A nanobody against a medusavirus glutaredoxin

The surface that the nanobody covers on the glutaredoxin of Acanthamoeba castellanii medusavirus lies mostly near the start of the target chain. It comprises one face of a helix, a neighbouring strand and the adjoining loops, and it mixes aromatic, aliphatic and charged side chains.

The target sequence is: MAQPVLFGEHRSPATDALVKDLLKQRVTPIFYWRSHTPDAERRYERLVGAATARAKPLSWPTLVVPGRPPRIVQPAVAVAKPSVAAKKEEYMVLAKKTCPYSQRAARILAEMPECDVEVKWASSFDDMDKLRRQYTDLTGKPFSTWPRVFVKDGDAWREIGGCDDLEDRLKQ

The starting nanobody sequence is: QVQLQESGGGLVQAGGSLRLSCAASGSISEDYTMTWYRQAPGKQREWVATMVPFGYLYYASSVEGRFTLSRDNAKNTVYLQMNSLKPEDTAVYYCNLHDYNVDYWGQGTQVTVSS

Backbone model:
């Protein structure tokens, strides 16, 4: 019997609920994570067929259970677990508009409802120079690459690094 | 063929700590999922914790905050650090490695938490 396929996103209560339910039943799905699956809509259409994908467009999360036809489980948006008033982590991203890694880091953090993020976009040379100076003022280090990601630690910003470093932090 | 070896089980007093290891040998992909299950006498095997591809971690509510998964990629080994152990944690702990559509199971390691 074919494996279930889960299209999910990180730090999503609805995704977490589906994953935990499957694992409690000792079922391990194939995982397609939003942050790592840029062609997710194409993969979904291949799995369920074009007509089904139009009738039930991909959402995050979507669970595809094997069958003829496949069964599609998409929890309602309003079923997301209410968060207790927990302290949100605060992020800041120094980002260049034309940089794919800057866009990716910004998207990852924007998809995390338990985080606050301020993205400072540079779209001109003057913007870039301003943000490079801000980086050096904050860290005492020369600017390296876009993006630069920070998390707030008390009253100060602590550098996480670039997009890869952000992804590594969020895996833990 | 993949072989799994659990270790690190034993007897510990309540409030104590143990670290379980699950070492994988053989040819595995980088997209594996590693899960710890446990089974107490007379009970069904229950899910404890899972590391999915890209290192995302999930914990059962009964162990969240007390148990921590980690990985040493150089050794193809996943660890389960168990802190603040309770008598209810007494069980045989099994690791499961899921690689594509193939499941591998270890033989289990006994954890006994005395009051």
């Amino acid at each position: 019997m074919a494996q279930p396929v889960l299209f999910g996103e990180h730090r999503s209560p609805a995704t977490d609920a589906l994953v935990k339910d499957l694992l409690k039943q000792r079922v391990t799905p194939i995982f397609y994570w939003r942050s790592h699956t840029p062609d997710a809509e194409r993969r979904y259409e291949r799995l369920v067929g074009a007509a089904t994908a139009r009738a039930k467009p991909l959402s995050w999360p979507t669970l595809v259970v094997p069958g003829r036809p496949p069964r599609i489980v998409q929890p309602a948006v309003a079923v997301a677990k209410p968060s207790v008033a927990a302290k949100k982590e605060e992020y800041m991203v120094l980002a260049k508009k034309t940089c794919p890694y800057s866009q990716r880091a910004a998207r990852i953090l924007a998809e995390m409802p338990e985080c606050d993020v301020e993205v400072k976009w540079a779209s001109s040379f003057d913007d870039m120079d301003k943000l490079r100076r801000q980086y050096t003022d904050l860290t005492g280090k020369p600017f390296s690459t876009w993006p630069r990601v920070f998390v707030k630690d008390g009253d100060a910003w602590r550098e996480i690094g670039g997009c890869d470093d952000l992804e590594d932090r969020l895996k833990q | 063929q993949v072989q799994l070896q659990e270790s690190g089980g034993g007897l510990v007093q309540a409030g104590g700590s143990l670290r379980l290891s699950c070492a994988a040998s053989g040819s595995i992909s980088e997209d594996y999922t590693m899960t710890w299950y446990r089974q107490a006498p007379g009970k069904q095997r229950e899910w404890v914790a899972t590391m999915v591809p890209f290192g995302y971690l999930y914990y059962a509510s009964s162990v969240e905050g007390r148990f921590t998964l980690s990985r040493d990629n150089a050794k193809n080994t996943v660890y389960l650090q168990m802190n603040s152990l309770k008598p209810e944690d007494t069980a045989v702990y099994y690791c499961n490695l899921h690689d594509y559509n193939v499941d591998y199971w270890g033989q289990g390691t006994q954890v006994t938490v005395s009051s």

Residues are numbered sequentially along each chain, not by an antibody scheme. At the outset, the binder's CDR2 meets the target's helix and its strand residues Phe31 and Trp33. The framework lies against target Lys20, Leu23, Lys24 and Arg26, while CDR1 and CDR3 together reach target Thr28 and Gln3. Each candidate carries one binder mutation made on the running best, initially the starting design. Nothing here is measured, as all structures and outcomes are computed predictions.

Compared with the running best, tyrosine 58 to phenylalanine is predicted to be worse. This CDR2 tyrosine rests against target Asp16, Val19, Lys20 and Trp33, whereas the variant cannot be placed reliably. Only the hydroxyl is removed, which suggests that it helps to seat the ring.

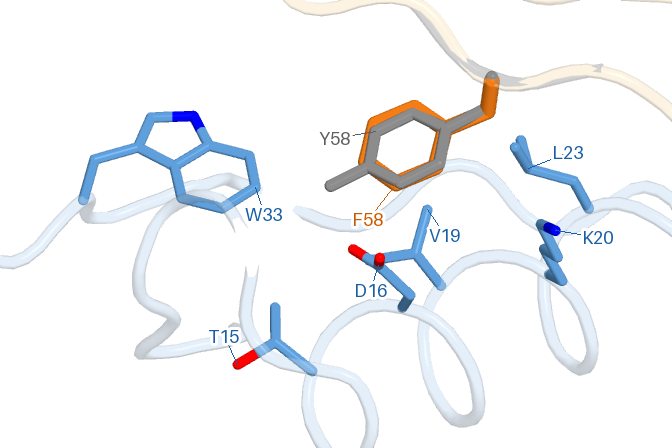
Tyrosine 58 to phenylalanine, overlaid on the earlier pose, with the old side chain gray, the new one orange and target residues, including Asp16, Lys20 and Trp33, blue. These views use one predicted model apiece and draw its polar contacts as dashes; only those that persist from model to model count as bonds in the text.

With the running best as the baseline, phenylalanine 54 to valine leaves predicted affinity about level. Both side chains lie against target Trp33 and His36, so a large ring appears unnecessary at this CDR2 position. The mutation is not kept.

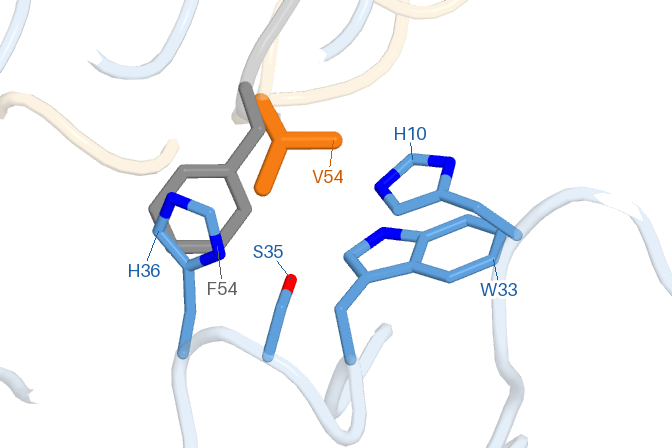
Phenylalanine 54 to valine near target Trp33 and His36, with the old binder overlaid on the new pose.

For the binder carrying asparagine 101 to tyrosine, modelled association is disfavored relative to the running best. The CDR3 asparagine only grazes target Gln3, yet the variant has no dependable pose. So slight a contact does not explain the loss.

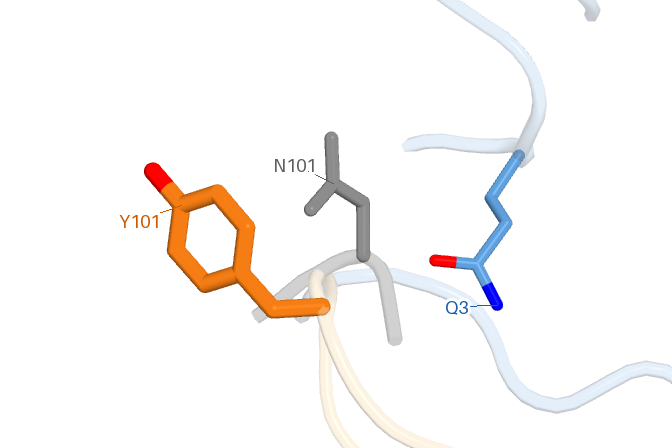
Asparagine 101 to tyrosine beside target Gln3.

The tyrosine 56 to glutamate variant is predicted to bind about as well as the running best, and is set aside. This CDR2 tyrosine touches target His10 and Trp33 and hydrogen-bonds to Ser35. Glutamate keeps only the His10 contact and brings a negative charge close to target Asp16. That this is tolerated suggests the tyrosine contributes little overall.

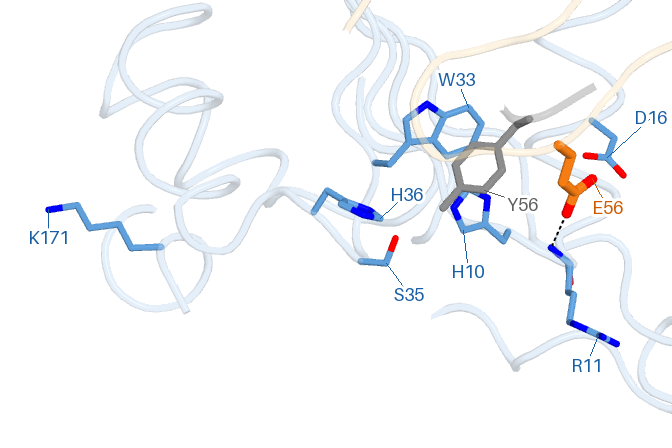
Tyrosine 56 to glutamate among target His10, Asp16, Trp33 and Ser35.

Against the running best, threonine 33 to asparagine is computed to be worse. The CDR1 threonine sits against target Thr28, and with asparagine the binder's placement becomes uncertain. A compact, branched side chain may fit here better than a polar amide.

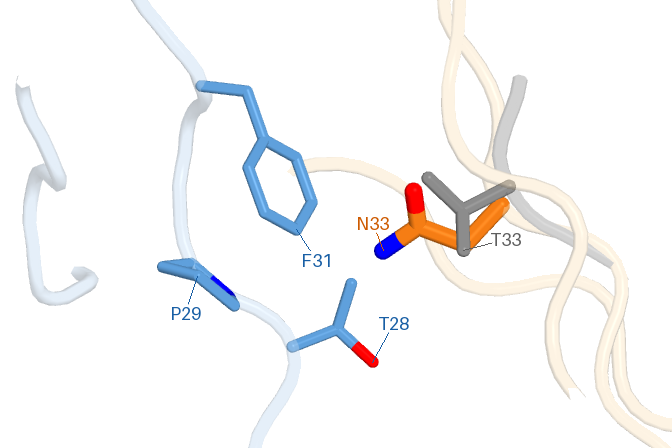
Threonine 33 to asparagine, overlaid on the earlier pose, near target Thr28, Pro29 and Phe31.

Relative to the running best, tyrosine 56 to lysine raises predicted affinity. The hydrogen bond to target Ser35 gives way to a salt bridge with target Asp16 and a hydrogen bond to the backbone of target His10. Elsewhere, binder Pro53 gains a backbone hydrogen bond to target Trp33, and binder Tyr58 reaches target Leu23. The flexible amine plausibly satisfies the acid and the backbone at once. This candidate becomes the running best.

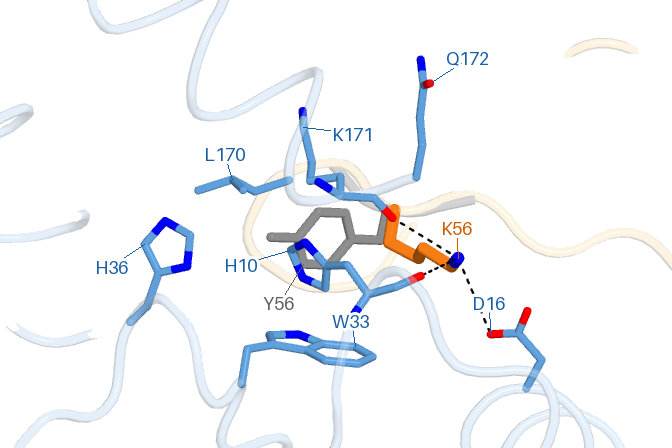
Tyrosine 56 to lysine among target His10, Asp16 and Trp33.

With lysine 56 to arginine, association is predicted to be less favorable than for the running best. The salt bridge to target Asp16 survives, but the bond to the target's His10 backbone does not. Binder Phe54 also loses contact with target Trp33, and binder Tyr58 with target Leu23. Positive charge alone thus seems insufficient, and the broader guanidinium group may fit less well.

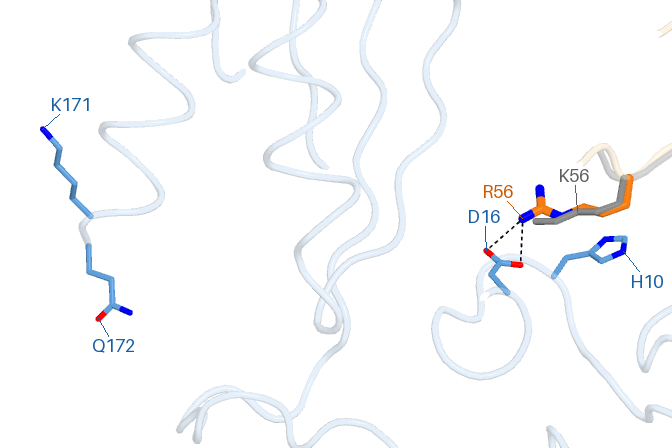
Lysine 56 to arginine near target His10 and Asp16.

The valine 52 to isoleucine variant is expected to bind the target worse. Both CDR2 residues contact target Phe31 and Trp33, but binder Lys56 loses its bond to the target's His10 backbone, and binder Tyr58 leaves target Leu23. The extra carbon may push the loop out of position.

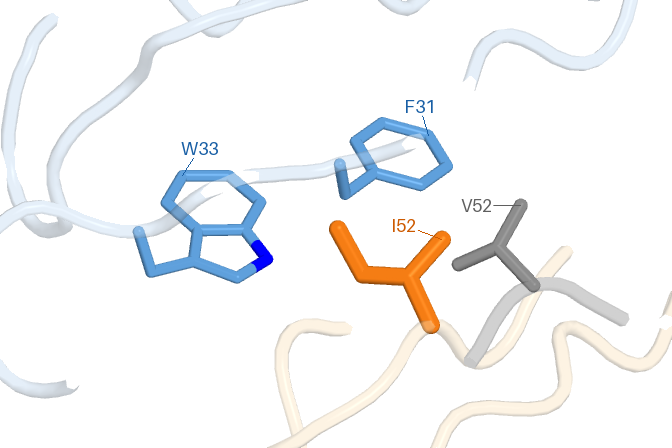
Valine 52 to isoleucine beside target Phe31 and Trp33.

Compared with the running best, valine 52 to threonine is predicted to be better. Threonine is close to valine in size and shape, and it preserves the packing against target Phe31 and Trp33 while adding a hydrogen bond to the latter. Binder Thr33 gains contact with target Phe31, and binder Tyr58 with target Trp33, although binder His98 loses its hydrogen bond to target Gln3. Adding a polar group without adding bulk probably accounts for the gain. Thr52 joins Lys56 in the running best.

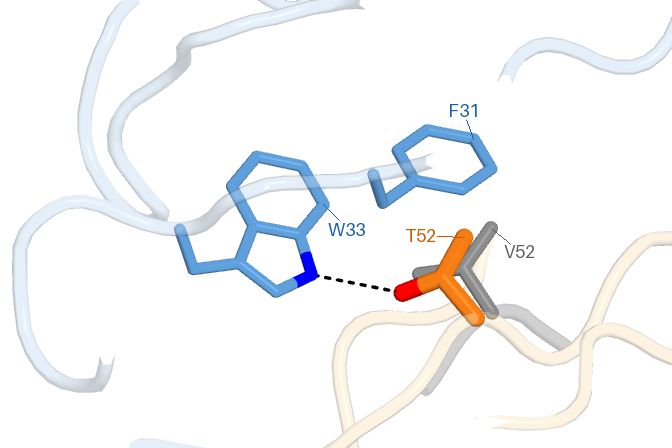
Valine 52 to threonine beside target Phe31 and Trp33.

With the running best as the baseline, tyrosine 58 to valine sharply lowers predicted affinity. At this stage the tyrosine hydrogen-bonds to target Asp16 and lies across that residue, Val19, Lys20, Leu23 and Trp33. Valine reaches only target Lys20, and is apparently too short to span helix and strand. The return of the bond between binder His98 and target Gln3 does not compensate.

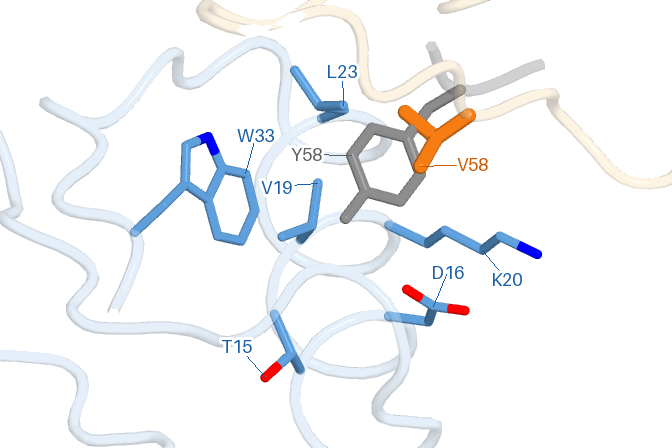
Tyrosine 58 to valine among target Asp16, Val19, Lys20, Leu23 and Trp33.

For the binder carrying proline 53 to leucine, modelled association is strongly disfavored. Leucine retains the backbone hydrogen bond to target Trp33 but loses proline's contact with target Phe31. Binder Thr33 also leaves Phe31, and target Trp33 loses its bond to binder Thr52 and its contact with binder Tyr58, though binder His98 again bonds to target Gln3. The rigid proline may hold CDR2 in a shape that matches the aromatic strand.

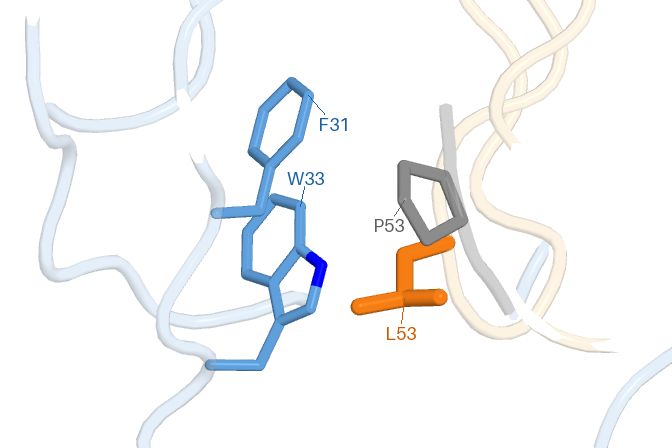
Proline 53 to leucine beside target Phe31 and Trp33.

The tyrosine 100 to asparagine variant is predicted to bind about as well as the running best, and is not retained. This CDR3 tyrosine now only brushes target Gln3 and Ile30, and asparagine makes no persistent contact, so there is presumably little to lose. Binder His98 gains a hydrogen bond to target Gln3 while binder Thr52 loses its own to target Trp33, changes that may offset each other.

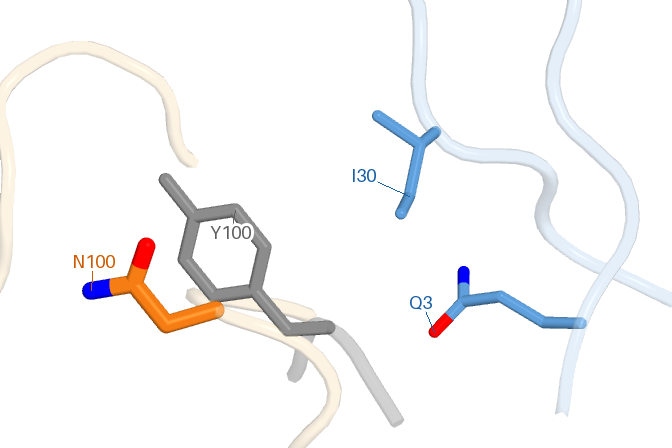
Tyrosine 100 to asparagine near target Gln3 and Ile30.

Against the running best, histidine 98 to valine is computed to be roughly equivalent. Valine keeps this CDR3 position in touch with target Thr28 and adds contact with target Gln3. Binder Arg45 settles against target Arg26, while binder Tyr58 loses target Leu23. The imidazole appears dispensable, but the running best is unchanged.

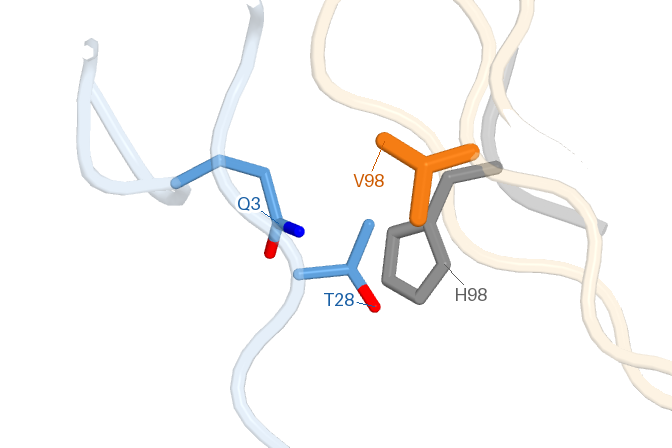
Histidine 98 to valine near target Gln3 and Thr28.

Relative to the running best, tyrosine 58 to glutamate greatly reduces predicted affinity. Tyrosine covers the target helix and bonds to its Asp16, whereas the variant yields no trustworthy pose. A carboxylate would probably be repelled by that aspartate and poorly accommodated beside the target's nonpolar Val19 and Leu23.

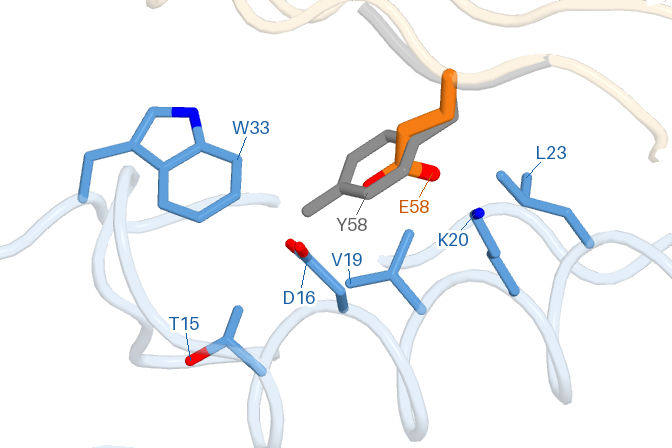
Tyrosine 58 to glutamate, overlaid on the earlier pose, near target Asp16, Val19 and Leu23.

With tyrosine 59 to arginine, association is predicted to be far less favorable than for the running best. Either residue at this CDR2 position makes only glancing contact with target Lys20, so the contacts leave this large effect unexplained.

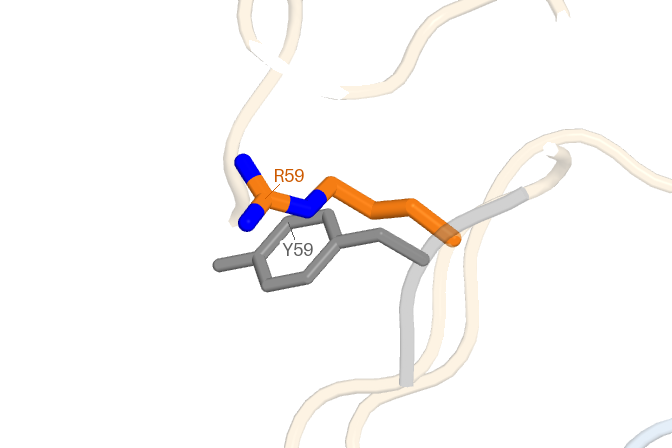
Tyrosine 59 to arginine, with no target residue near enough to be drawn.

The threonine 52 to arginine variant is expected to bind the target much worse. Threonine fits against target Phe31 and Trp33 and bonds to the latter, but with arginine no reliable complex emerges. There is probably no room for a long, charged side chain against these rings.

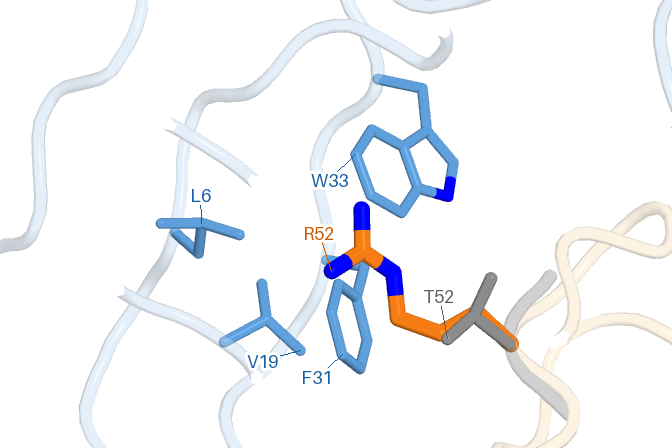
Threonine 52 to arginine, overlaid on the earlier pose, near target Val19, Phe31 and Trp33.

Compared with the running best, threonine 52 to leucine is predicted to be far worse. Leucine has no hydroxyl to offer target Trp33, and the variant's position on the target is uncertain. Together with isoleucine and arginine, it points to a size limit that applies even to hydrophobic residues.

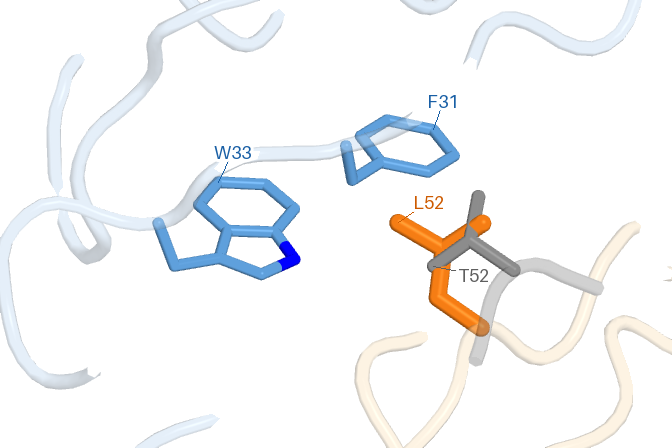
Threonine 52 to leucine beside target Phe31 and Trp33.

The best design overall carries tyrosine 56 to lysine and valine 52 to threonine. It is predicted to bind far better than the starting nanobody, although its interface is modelled with only moderate confidence.

Its sequence is: QVQLQESGGGLVQAGGSLRLSCAASGSISEDYTMTWYRQAPGKQREWVATMTPFGKLYYASSVEGRFTLSRDNAKNTVYLQMNSLKPEDTAVYYCNLHDYNVDYWGQGTQVTVSS

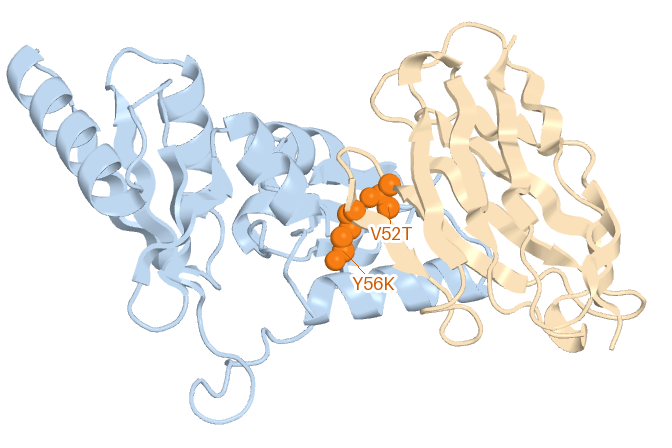
The whole final complex, with the target pale blue, the binder pale orange and the mutated binder side chains Thr52 and Lys56 as orange spheres.

The predictions favor a binder whose CDR2 carries the interface. Position 52 is best filled by a small, hydrogen-bonding threonine and position 53 by proline, both facing target Phe31 and Trp33. Position 56 favors a lysine that reaches both target Asp16 and the His10 backbone, and position 58 a tyrosine, with its ring across the helix and its hydroxyl available to Asp16. Binder Thr33 is preferred to asparagine beside target Thr28. Framework residues Tyr37, Arg45, Trp47 and Thr50 supply further contacts, though their importance is untested.

Binder positions 54, 98 and 100 each accept a smaller residue without predicted gain. The predictions argue against added bulk at 52, leucine at 53, arginine in place of lysine at 56, and loss of the ring or hydroxyl at 58. They also disfavor arginine at 59 and tyrosine at 101, for reasons that the contacts do not reveal.